# Nanobody variants against a Bacillota nucleotidyltransferase domain protein

The surface covered by this nanobody centred on a largely helical stretch of a nucleotidyltransferase domain protein from Bacillota. Hydrophobic side chains there lay between lysines, and neighbouring strands offered more nonpolar surface and an accessible backbone. The starting binder reached this area with all three CDR loops and part of its framework.

Target sequence: MKNTELDYSELIDYLQVEKIIRYGTLSTQTSDLDLVIISDDFESMFVHKRLSVTKKYLKGNRKLDLICLTNDEYRKLKRNPNSFSVNILIKGELLYERRI

Starting binder sequence: EVQLVESGGGLVQPGGSLRLSCAASGRTSSIDIMAWYRQAPGKGRELVAGIATGGGAAYADSVKGRFTISRDNAKNTLYLQMNSLRPEDTAVYYCAAFDEYEEFDDDTGYLAPKYWGQGTLVTVSS

Predicted complex (target, then binder):
Amino acid sequence: MKNTELDYSELIDYLQVEKIIRYGTLSTQTSDLDLVIISDDFESMFVHKRLSVTKKYLKGNRKLDLICLTNDEYRKLKRNPNSFSVNILIKGELLYERRI
Amino acid sequence: EVQLVESGGGLVQPGGSLRLSCAASGRTSSIDIMAWYRQAPGKGRELVAGIATGGGAAYADSVKGRFTISRDNAKNTLYLQMNSLRPEDTAVYYCAAFDEYEEFDDDTGYLAPKYWGQGTLVTVSS
């Protein structure tokens, strides 16, 4: 069943998205939707550009809190885990993964 | 191969405290994150808390402020300090470990630990 809170179909048509991971709690209806978007298309973009492009192609009912990473940046988080990366890794829910 | 052995479970009254331990042995140098999961009767296994080798920690919302995860890297031992225990904390508690070769579970969408302990029962009841 597709998550009706988020429509990423336009984003994955526009960018080569590797993964979309939801982290953080959804137990309250007022919380932001916290997402990690992984794509090497971000290599040529500064942070604010990554956010604006990604927001343009995501549709949802809740305020989006986006973290946009290349595959290399994501690997670096995994190799040097801290409180933030522990949250993503063990509490994160995979919403999309590119299939080959 | 990594082996995980839990201890410290038991019967405790509501409002009480308990400290769980998990001893890790074997090829532990590949372990990046260790965690506690629990499974209540009739329910699926759920994350309680996780901690990285460097000390960064994450908690399920239901245990924040009551439970503290810690690890002793020299002893390869993971701990869970459980305070202000409630009947709904009754479960088998499992130690788990992740290495760098992570796979998301197709059914749940969450990351699956590579190694599991056999569990220790915690019962919170008057």
């Amino acid at each position: 069943m597709k998550n009706t809170e988020l429509d990423y179909s336009e984003l994955i048509d526009y960018l080569q998205v590797e993964k979309i991971i939801r982290y953080g709690t959804l137990s309250t209806q007022t919380s932001d939707l916290d997402l990690v978007i992984i794509s090497d298309d971000f290599e040529s973009m500064f942070v604010h550009k990554r956010l604006s492009v990604t927001k343009k192609y995501l549709k949802g009912n809740r305020k989006l809190d986006l973290i946009c990473l290349t595959n290399d940046e994501y690997r670096k988080l995994k190799r040097n885990p801290n409180s933030f990366s522990v949250n993503i890794l063990i509490k994160g829910e995979l919403l999309y993964e590119r299939r080959i | 191969e990594v082996q995980l052995v839990e201890s410290g479970g038991g019967l405790v009254q509501p409002g009480g405290s308990l400290r769980l331990s998990c001893a890790a042995s074997g090829r532990t140098s590949s372990i990046d994150i260790m965690a506690w999961y629990r499974q209540a009767p009739g329910k699926g296994r759920e994350l309680v808390a996780g901690i990285a080798t460097g000390g960064g920690a994450a908690y399920a919302d239901s245990v924040k402020g009551r439970f503290t995860i810690s690890r002793d890297n020299a002893k390869n031992t993971l701990y869970l300090q459980m305070n202000s225990l409630r009947p709904e904390d009754t479960a088998v508690y499992y130690c788990a470990a992740f290495d760098e070769y992570e796979e998301f579970d197709d059914d749940t969408g969450y990351l699956a630990p590579k190694y599991w302990g056999q569990g220790t029962l915690v019962t919170v009841s008057s």

However plausible they seem, the structures and binding effects described here were computed, not measured. Numbering runs sequentially along each chain and follows no antibody scheme. Each round made one replacement in the incumbent, the best design up to that point, and compared the two.

## Round 1: A58S

Ala58, in the binder's CDR2, rested against target Val86 and Asn87 and was replaced with serine. My read of the prediction was that affinity probably did not change. Serine kept both contacts and added a hydrogen bond to Asn87, which may only have repaid the cost of taking its hydroxyl out of water. The starting design remained the incumbent.

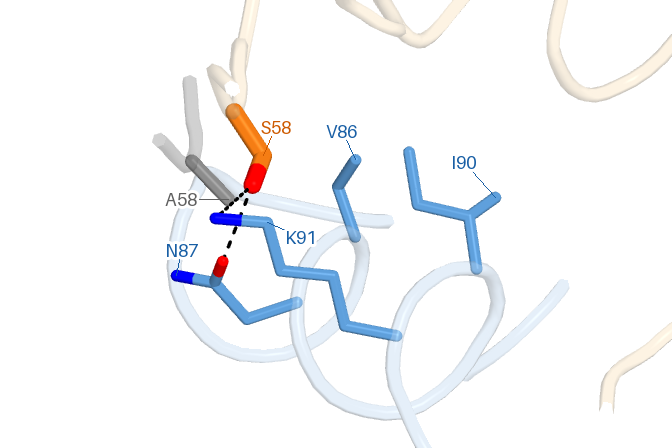
A58S with target Val86, Asn87, Ile90 and Lys91, showing the old side chain in gray, the new one in orange and target residues in blue. In every panel, a dashed line is a polar contact in that particular model; only those that persist from model to model count as bonds in the text.

## Round 2: Y110D

Aspartate replaced the binder's Tyr110, a CDR3 residue lying across target Lys91, Gly92 and Glu93. This seemed to hurt predicted binding severely, and tyrosine stayed. The variant could not be placed on the target with confidence, so its contacts were unknown. Losing a broad ring and bringing an acid near Glu93 were both plausible causes.

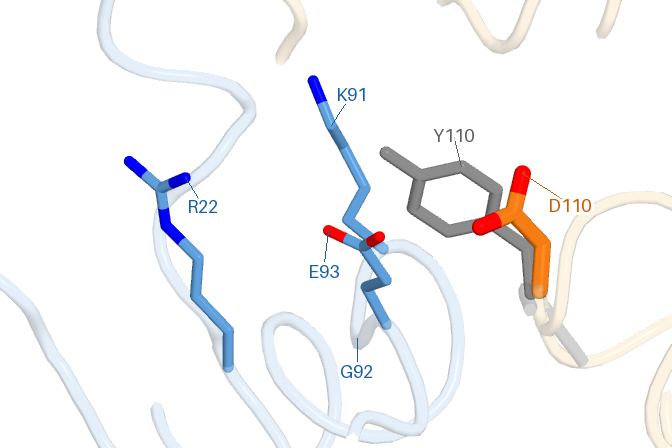
Y110D with target Arg22, Lys91, Gly92 and Glu93.

## Round 3: E102S

The binder's Glu102, in CDR3, formed a salt bridge with target Lys78 and was changed to serine. The variant gained a great deal of predicted affinity and became the incumbent.

The salt bridge gave way to hydrogen bonds between Lys78 and the backbones of binder Ser102 and Glu100. A smaller side chain probably let the loop settle around the lysine. The gain came even though binder Asp106 now sat near the like charge of target Glu97.

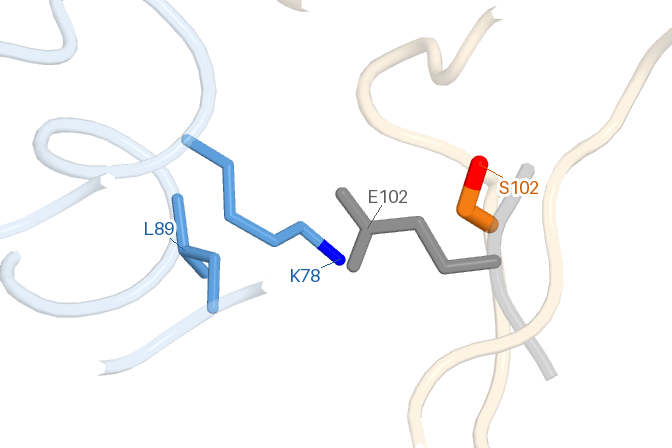
E102S with target Lys78 and Leu89.

## Round 4: Y110E

With Ser102 in place, the binder's Tyr110, which covered target Lys91, Gly92 and Glu93, became glutamate. This variant was expected to bind less tightly than the incumbent and was dropped. Glutamate only grazed Gly92, suggesting that a flexible acid could not supply the flat packing surface of the ring.

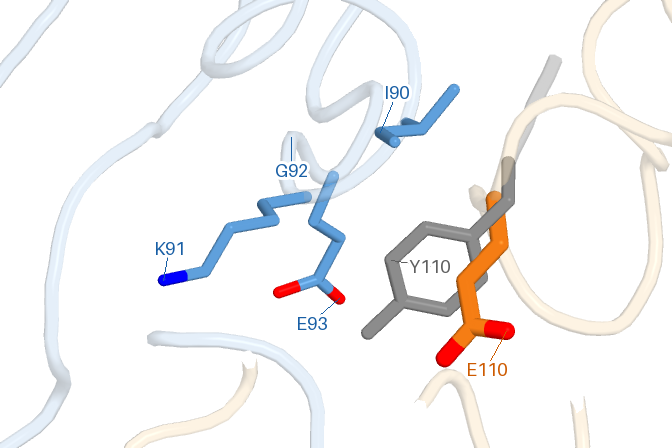
Y110E with target Ile90, Lys91, Gly92 and Glu93.

## Round 5: A58S

Serine was tried again at the binder's Ala58, which now packed against target Asn87 alone. Modelling suggested that the binder retained its affinity, and alanine was kept. Ser58 hydrogen-bonded to target Asn87 and Lys91, but these polar partners may have been served just as well by water.

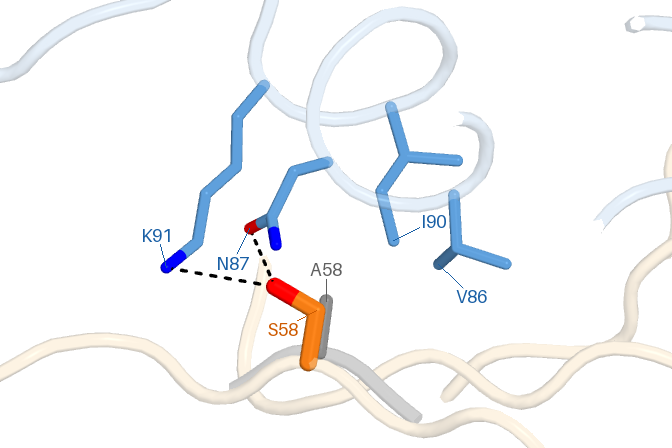
A58S beside target Val86, Asn87, Ile90 and Lys91.

## Round 6: Y59T

Tyr59 in the binder's CDR2, whose backbone hydrogen-bonded to target Lys91, was exchanged for threonine. I read the computed result as probably no real difference, and the incumbent stood. Thr59 made the same bond, as was reasonable for a contact that did not use the side chain.

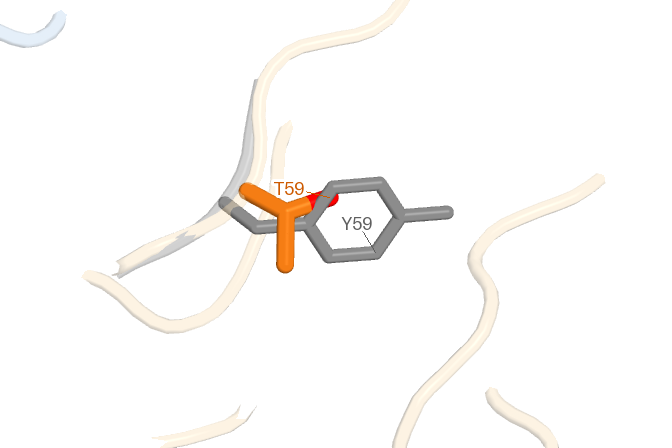
Y59T, with no target residue near enough to be drawn.

## Round 7: A58H

Histidine took the place of the binder's Ala58, next to target Asn87. The replacement appeared to harm modelled binding and was not kept. His58 leaned on target Lys91 and no longer on Asn87, so the ring was probably too large for the space that alanine and serine had occupied.

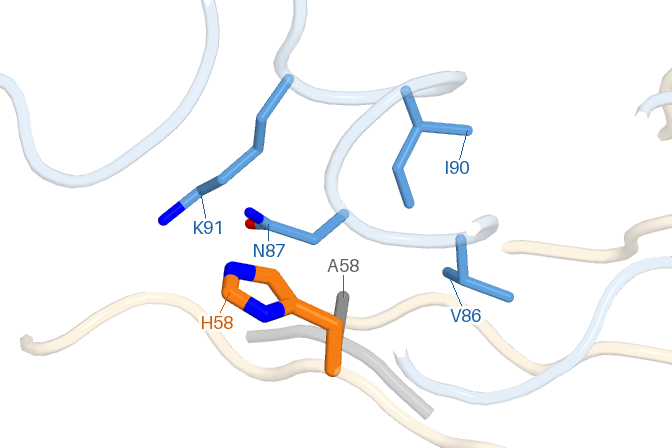
A58H with target Val86, Asn87, Ile90 and Lys91.

## Round 8: G50I

Gly50, in the binder's CDR2, made only glancing contact with target Val86 and Ile90 and was changed to isoleucine. The variant suffered a large loss of predicted affinity and was set aside.

Ile50 packed against Ile90, and binder Glu100 picked up target Arg75. However, binder Ile33 lost Val86, and the framework residue Leu47 lost target Ile90 and Lys91. The branched side chain seemed to act as a wedge, lifting its neighbours off the helix.

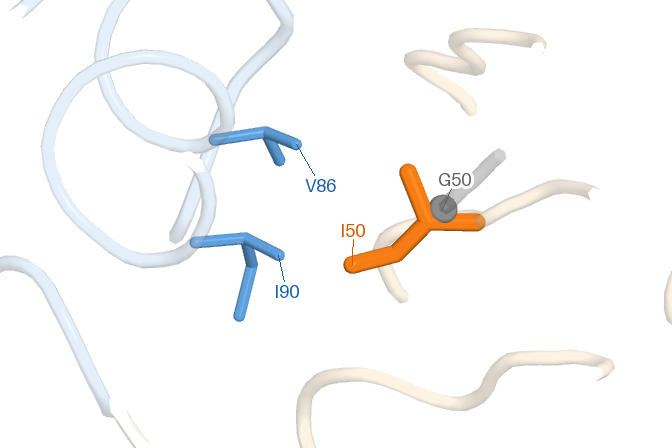
G50I with target Val86 and Ile90.

## Round 9: S102W

The binder's Ser102, bonded through its backbone to target Lys78, became tryptophan. The prediction was for weaker binding than the incumbent's, so serine stayed.

Trp102 kept the bond and packed against target Lys78 and Leu89, while binder Glu103 gained a salt bridge to Lys78. In exchange, binder Ile33 lost Leu89, binder Glu100 lost its backbone bond to Lys78, and binder Phe104 left target Lys19. Making room for the indole probably displaced more useful contacts than it created.

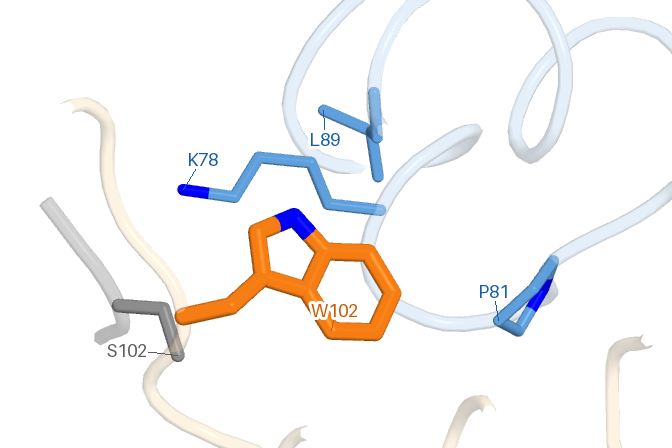
S102W with target Lys78, Pro81 and Leu89.

## Round 10: G56S

Serine replaced the binder's Gly56, a CDR2 residue that just brushed target Asn82, Ser83 and Val86. Modelling indicated about the same affinity, and glycine was retained. The serine packed against Asn82 and Ser83 and hydrogen-bonded to the latter's backbone. There was apparently room for it, though the contacts did not explain why it brought no benefit.

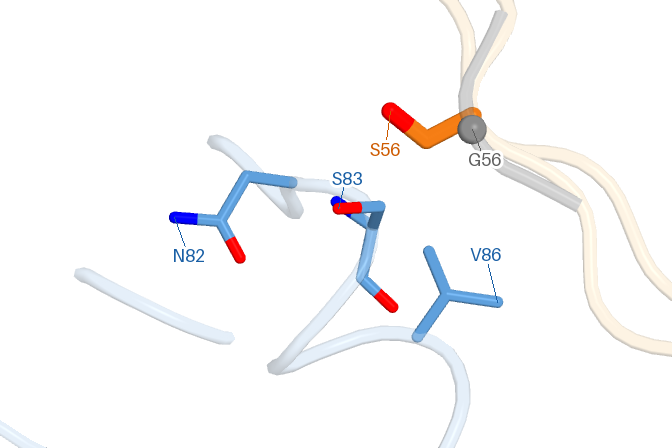
G56S with target Asn82, Ser83 and Val86.

## Round 11: A58Y

The binder's Ala58, in contact with target Asn87, was next replaced with tyrosine. My reading of the prediction was a probable loss of affinity, and the incumbent held. Tyr58 reached target Asn87, Ile90 and Lys91, but that lysine lost both its packing with binder Leu47 and its bond to the backbone of binder Tyr59. As with histidine, a ring seemed to crowd this position.

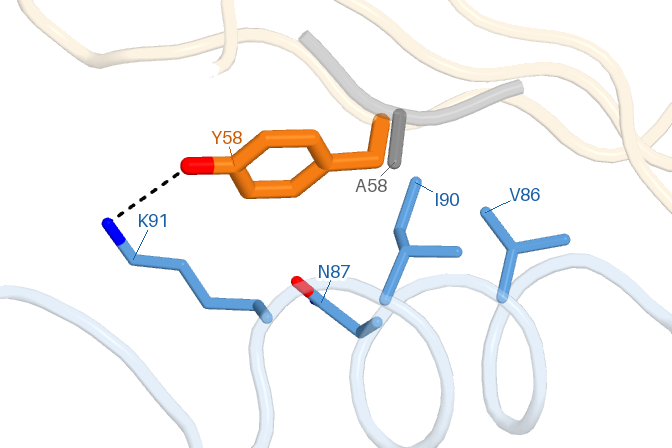
A58Y with target Val86, Asn87, Ile90 and Lys91.

## Round 12: E100L

Glu100 in the binder's CDR3 lay against target Arg79, formed a salt bridge with it and made a backbone hydrogen bond to target Lys78. Replacing it with leucine seemed not to matter for predicted binding, and the change was not carried forward. Leu100 kept only the backbone bond, which suggested that the Arg79 pairing contributed little overall.

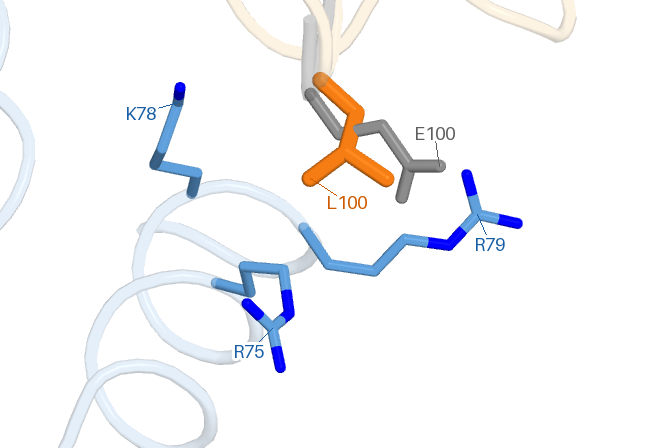
E100L with target Arg75, Lys78 and Arg79.

## Round 13: F104V

The binder's Phe104, in CDR3, sat against Lys19, Ile21 and Leu94 on the target's strands and was shortened to valine. The variant lost predicted affinity and was discarded. Val104 touched only Leu94. Although still hydrophobic, it apparently lacked the reach to span the patch.

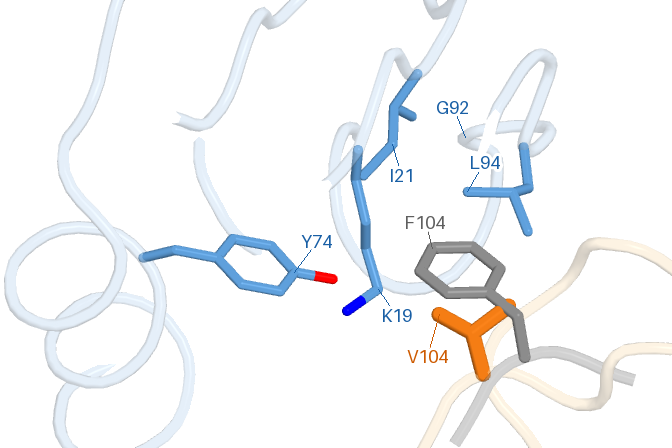
F104V with target Lys19, Ile21, Tyr74, Gly92 and Leu94.

## Round 14: G50M

Methionine was placed at the binder's Gly50, which had scarcely met target Val86 and Ile90. The variant was expected to hold the target less tightly than the incumbent, and glycine stayed. Met50 packed against target Val86, Ile90 and Lys91, while binder Ala58 lost target Asn87. Added bulk again seemed to disturb the fit, with methionine's flexibility perhaps making it less costly than isoleucine.

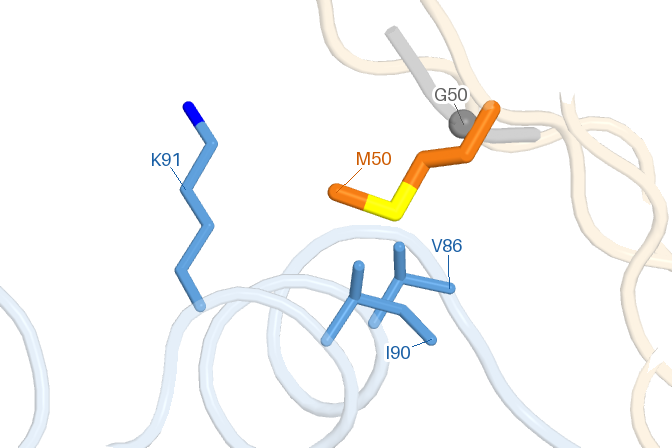
G50M with target Val86, Ile90 and Lys91.

## Round 15: I33N

Ile33, in the binder's CDR1, nestled among target Pro81, Val86, Leu89 and Ile90 and was changed to asparagine. Modelling pointed to a large loss of affinity, and the replacement was rejected. No reliable arrangement of the complex emerged. The likely difficulty was a polar amide facing nonpolar side chains that could not satisfy its hydrogen bonds.

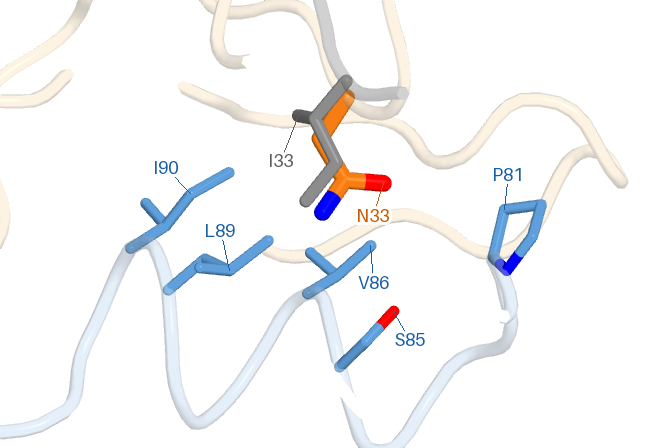
I33N with target Pro81, Ser85, Val86, Leu89 and Ile90.

## Round 16: F104A

The binder's Phe104, spanning target Lys19, Ile21 and Leu94, was cut back to alanine. I took the computed result as a probable steep fall in affinity, and phenylalanine remained. Ala104 kept only Leu94, and binder Glu100 lost its backbone bond to target Lys78. Together with the valine result, this suggested that the ring both covered the patch and helped position CDR3.

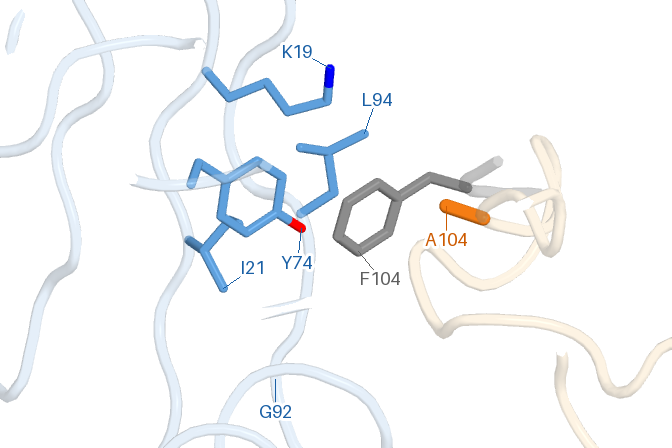
F104A with target Lys19, Ile21, Tyr74, Gly92 and Leu94.

## Round 17: Y59N

Asparagine replaced the binder's Tyr59, whose main chain engaged target Lys91. This appeared to make no real difference to modelled binding, leaving the incumbent unchanged. The backbone bond survived, although binder Ala58 slipped away from target Asn87. As with threonine, the identity of the side chain seemed to count for little.

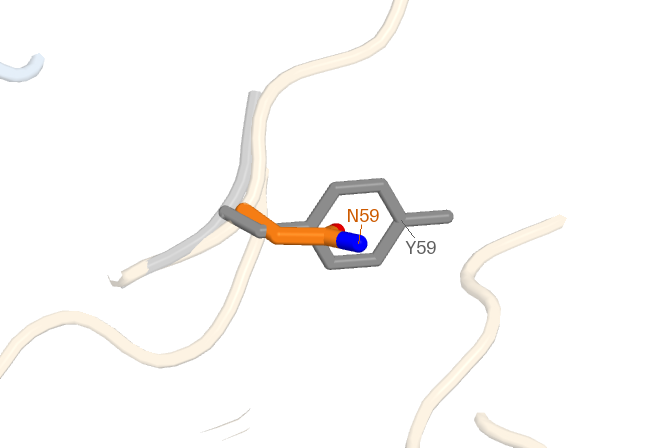
Y59N, with no target residue within drawing distance.

## Round 18: D32N

Asp32, in the binder's CDR1, lay against target Lys78 and Pro81 and was replaced with asparagine. The variant gained predicted affinity and became the incumbent, carrying Ser102 with it.

Asn32 stayed against Pro81 and hydrogen-bonded to the backbone of Lys78. An amide can donate a hydrogen bond to a backbone carbonyl, which a charged aspartate cannot. That probably explained why the neutral residue did better even beside a lysine.

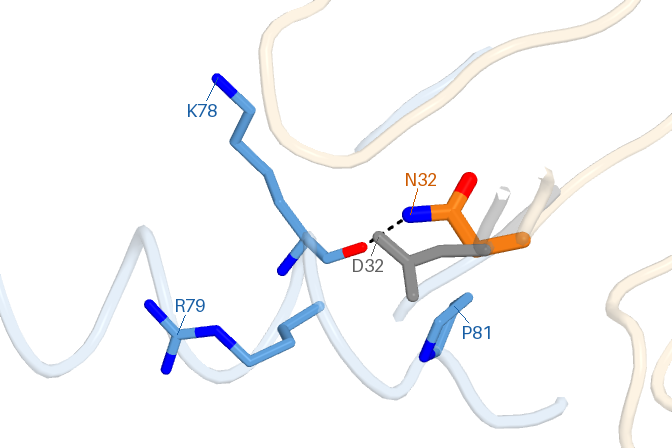
D32N with target Lys78, Arg79 and Pro81.

## Round 19: S102W

With Asn32 present, tryptophan again replaced the binder's Ser102, whose backbone bonded to target Lys78. The variant was predicted to bind far less tightly than the incumbent and was not adopted.

Trp102 once more kept that bond and packed against target Lys78 and Leu89, and binder Ala58 regained target Val86. However, binder Glu100 lost its backbone bond to Lys78, binder Phe104 lost target Lys19, and binder Tyr110 lost target Lys91. The bulky ring seemed to unsettle contacts along much of CDR3.

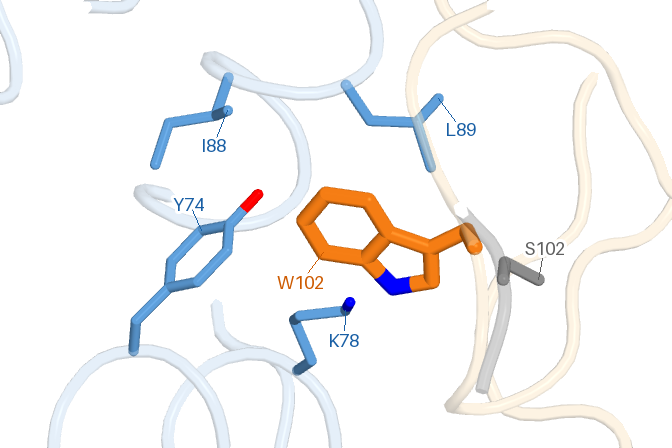
S102W with target Tyr74, Lys78, Ile88 and Leu89.

## The design carrying D32N and E102S

The best design overall combined E102S with D32N. Its predicted binding was far better than that of the starting design, and its interface was modelled with confidence.

Final binder sequence: EVQLVESGGGLVQPGGSLRLSCAASGRTSSINIMAWYRQAPGKGRELVAGIATGGGAAYADSVKGRFTISRDNAKNTLYLQMNSLRPEDTAVYYCAAFDEYSEFDDDTGYLAPKYWGQGTLVTVSS

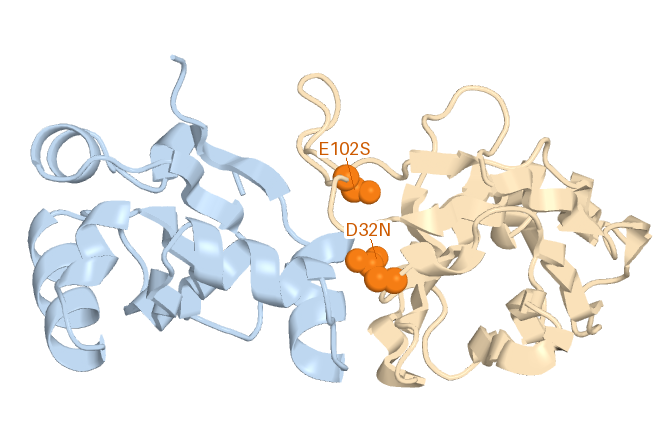
The whole final complex, with the target in pale blue, the binder in pale orange and the side chains changed by D32N and E102S as orange spheres.

## What this target wants from a binder

The predictions favored a hydrophobic side chain at binder position 33, facing target Pro81, Val86, Leu89 and Ile90, with binder Leu47, Phe98 and Leu111 packing around the same helix. They also favored aromatic rings in CDR3: Phe104 across target Lys19, Ile21 and Leu94, and Tyr110 over target Lys91 to Glu93. Asparagine at 33, smaller residues at 104 and acids at 110 all weakened predicted binding.

Around target Lys78, the models preferred neutral residues of modest size, Asn32 and Ser102, with hydrogen bonds that involved the backbone of one chain or the other. Main-chain bonds also joined binder Glu100 to target Lys78, binder Tyr59 to target Lys91, and binder Gly109 to target Leu94. Positions 59 and 100 tolerated the replacements tried, and their backbone bonds persisted.

The predictions also favored leaving room, with glycine at binder position 50, alanine or serine at 58 and serine at 102. Bulky side chains at these sites were best avoided, since they made new contacts at the expense of existing ones and lowered predicted affinity.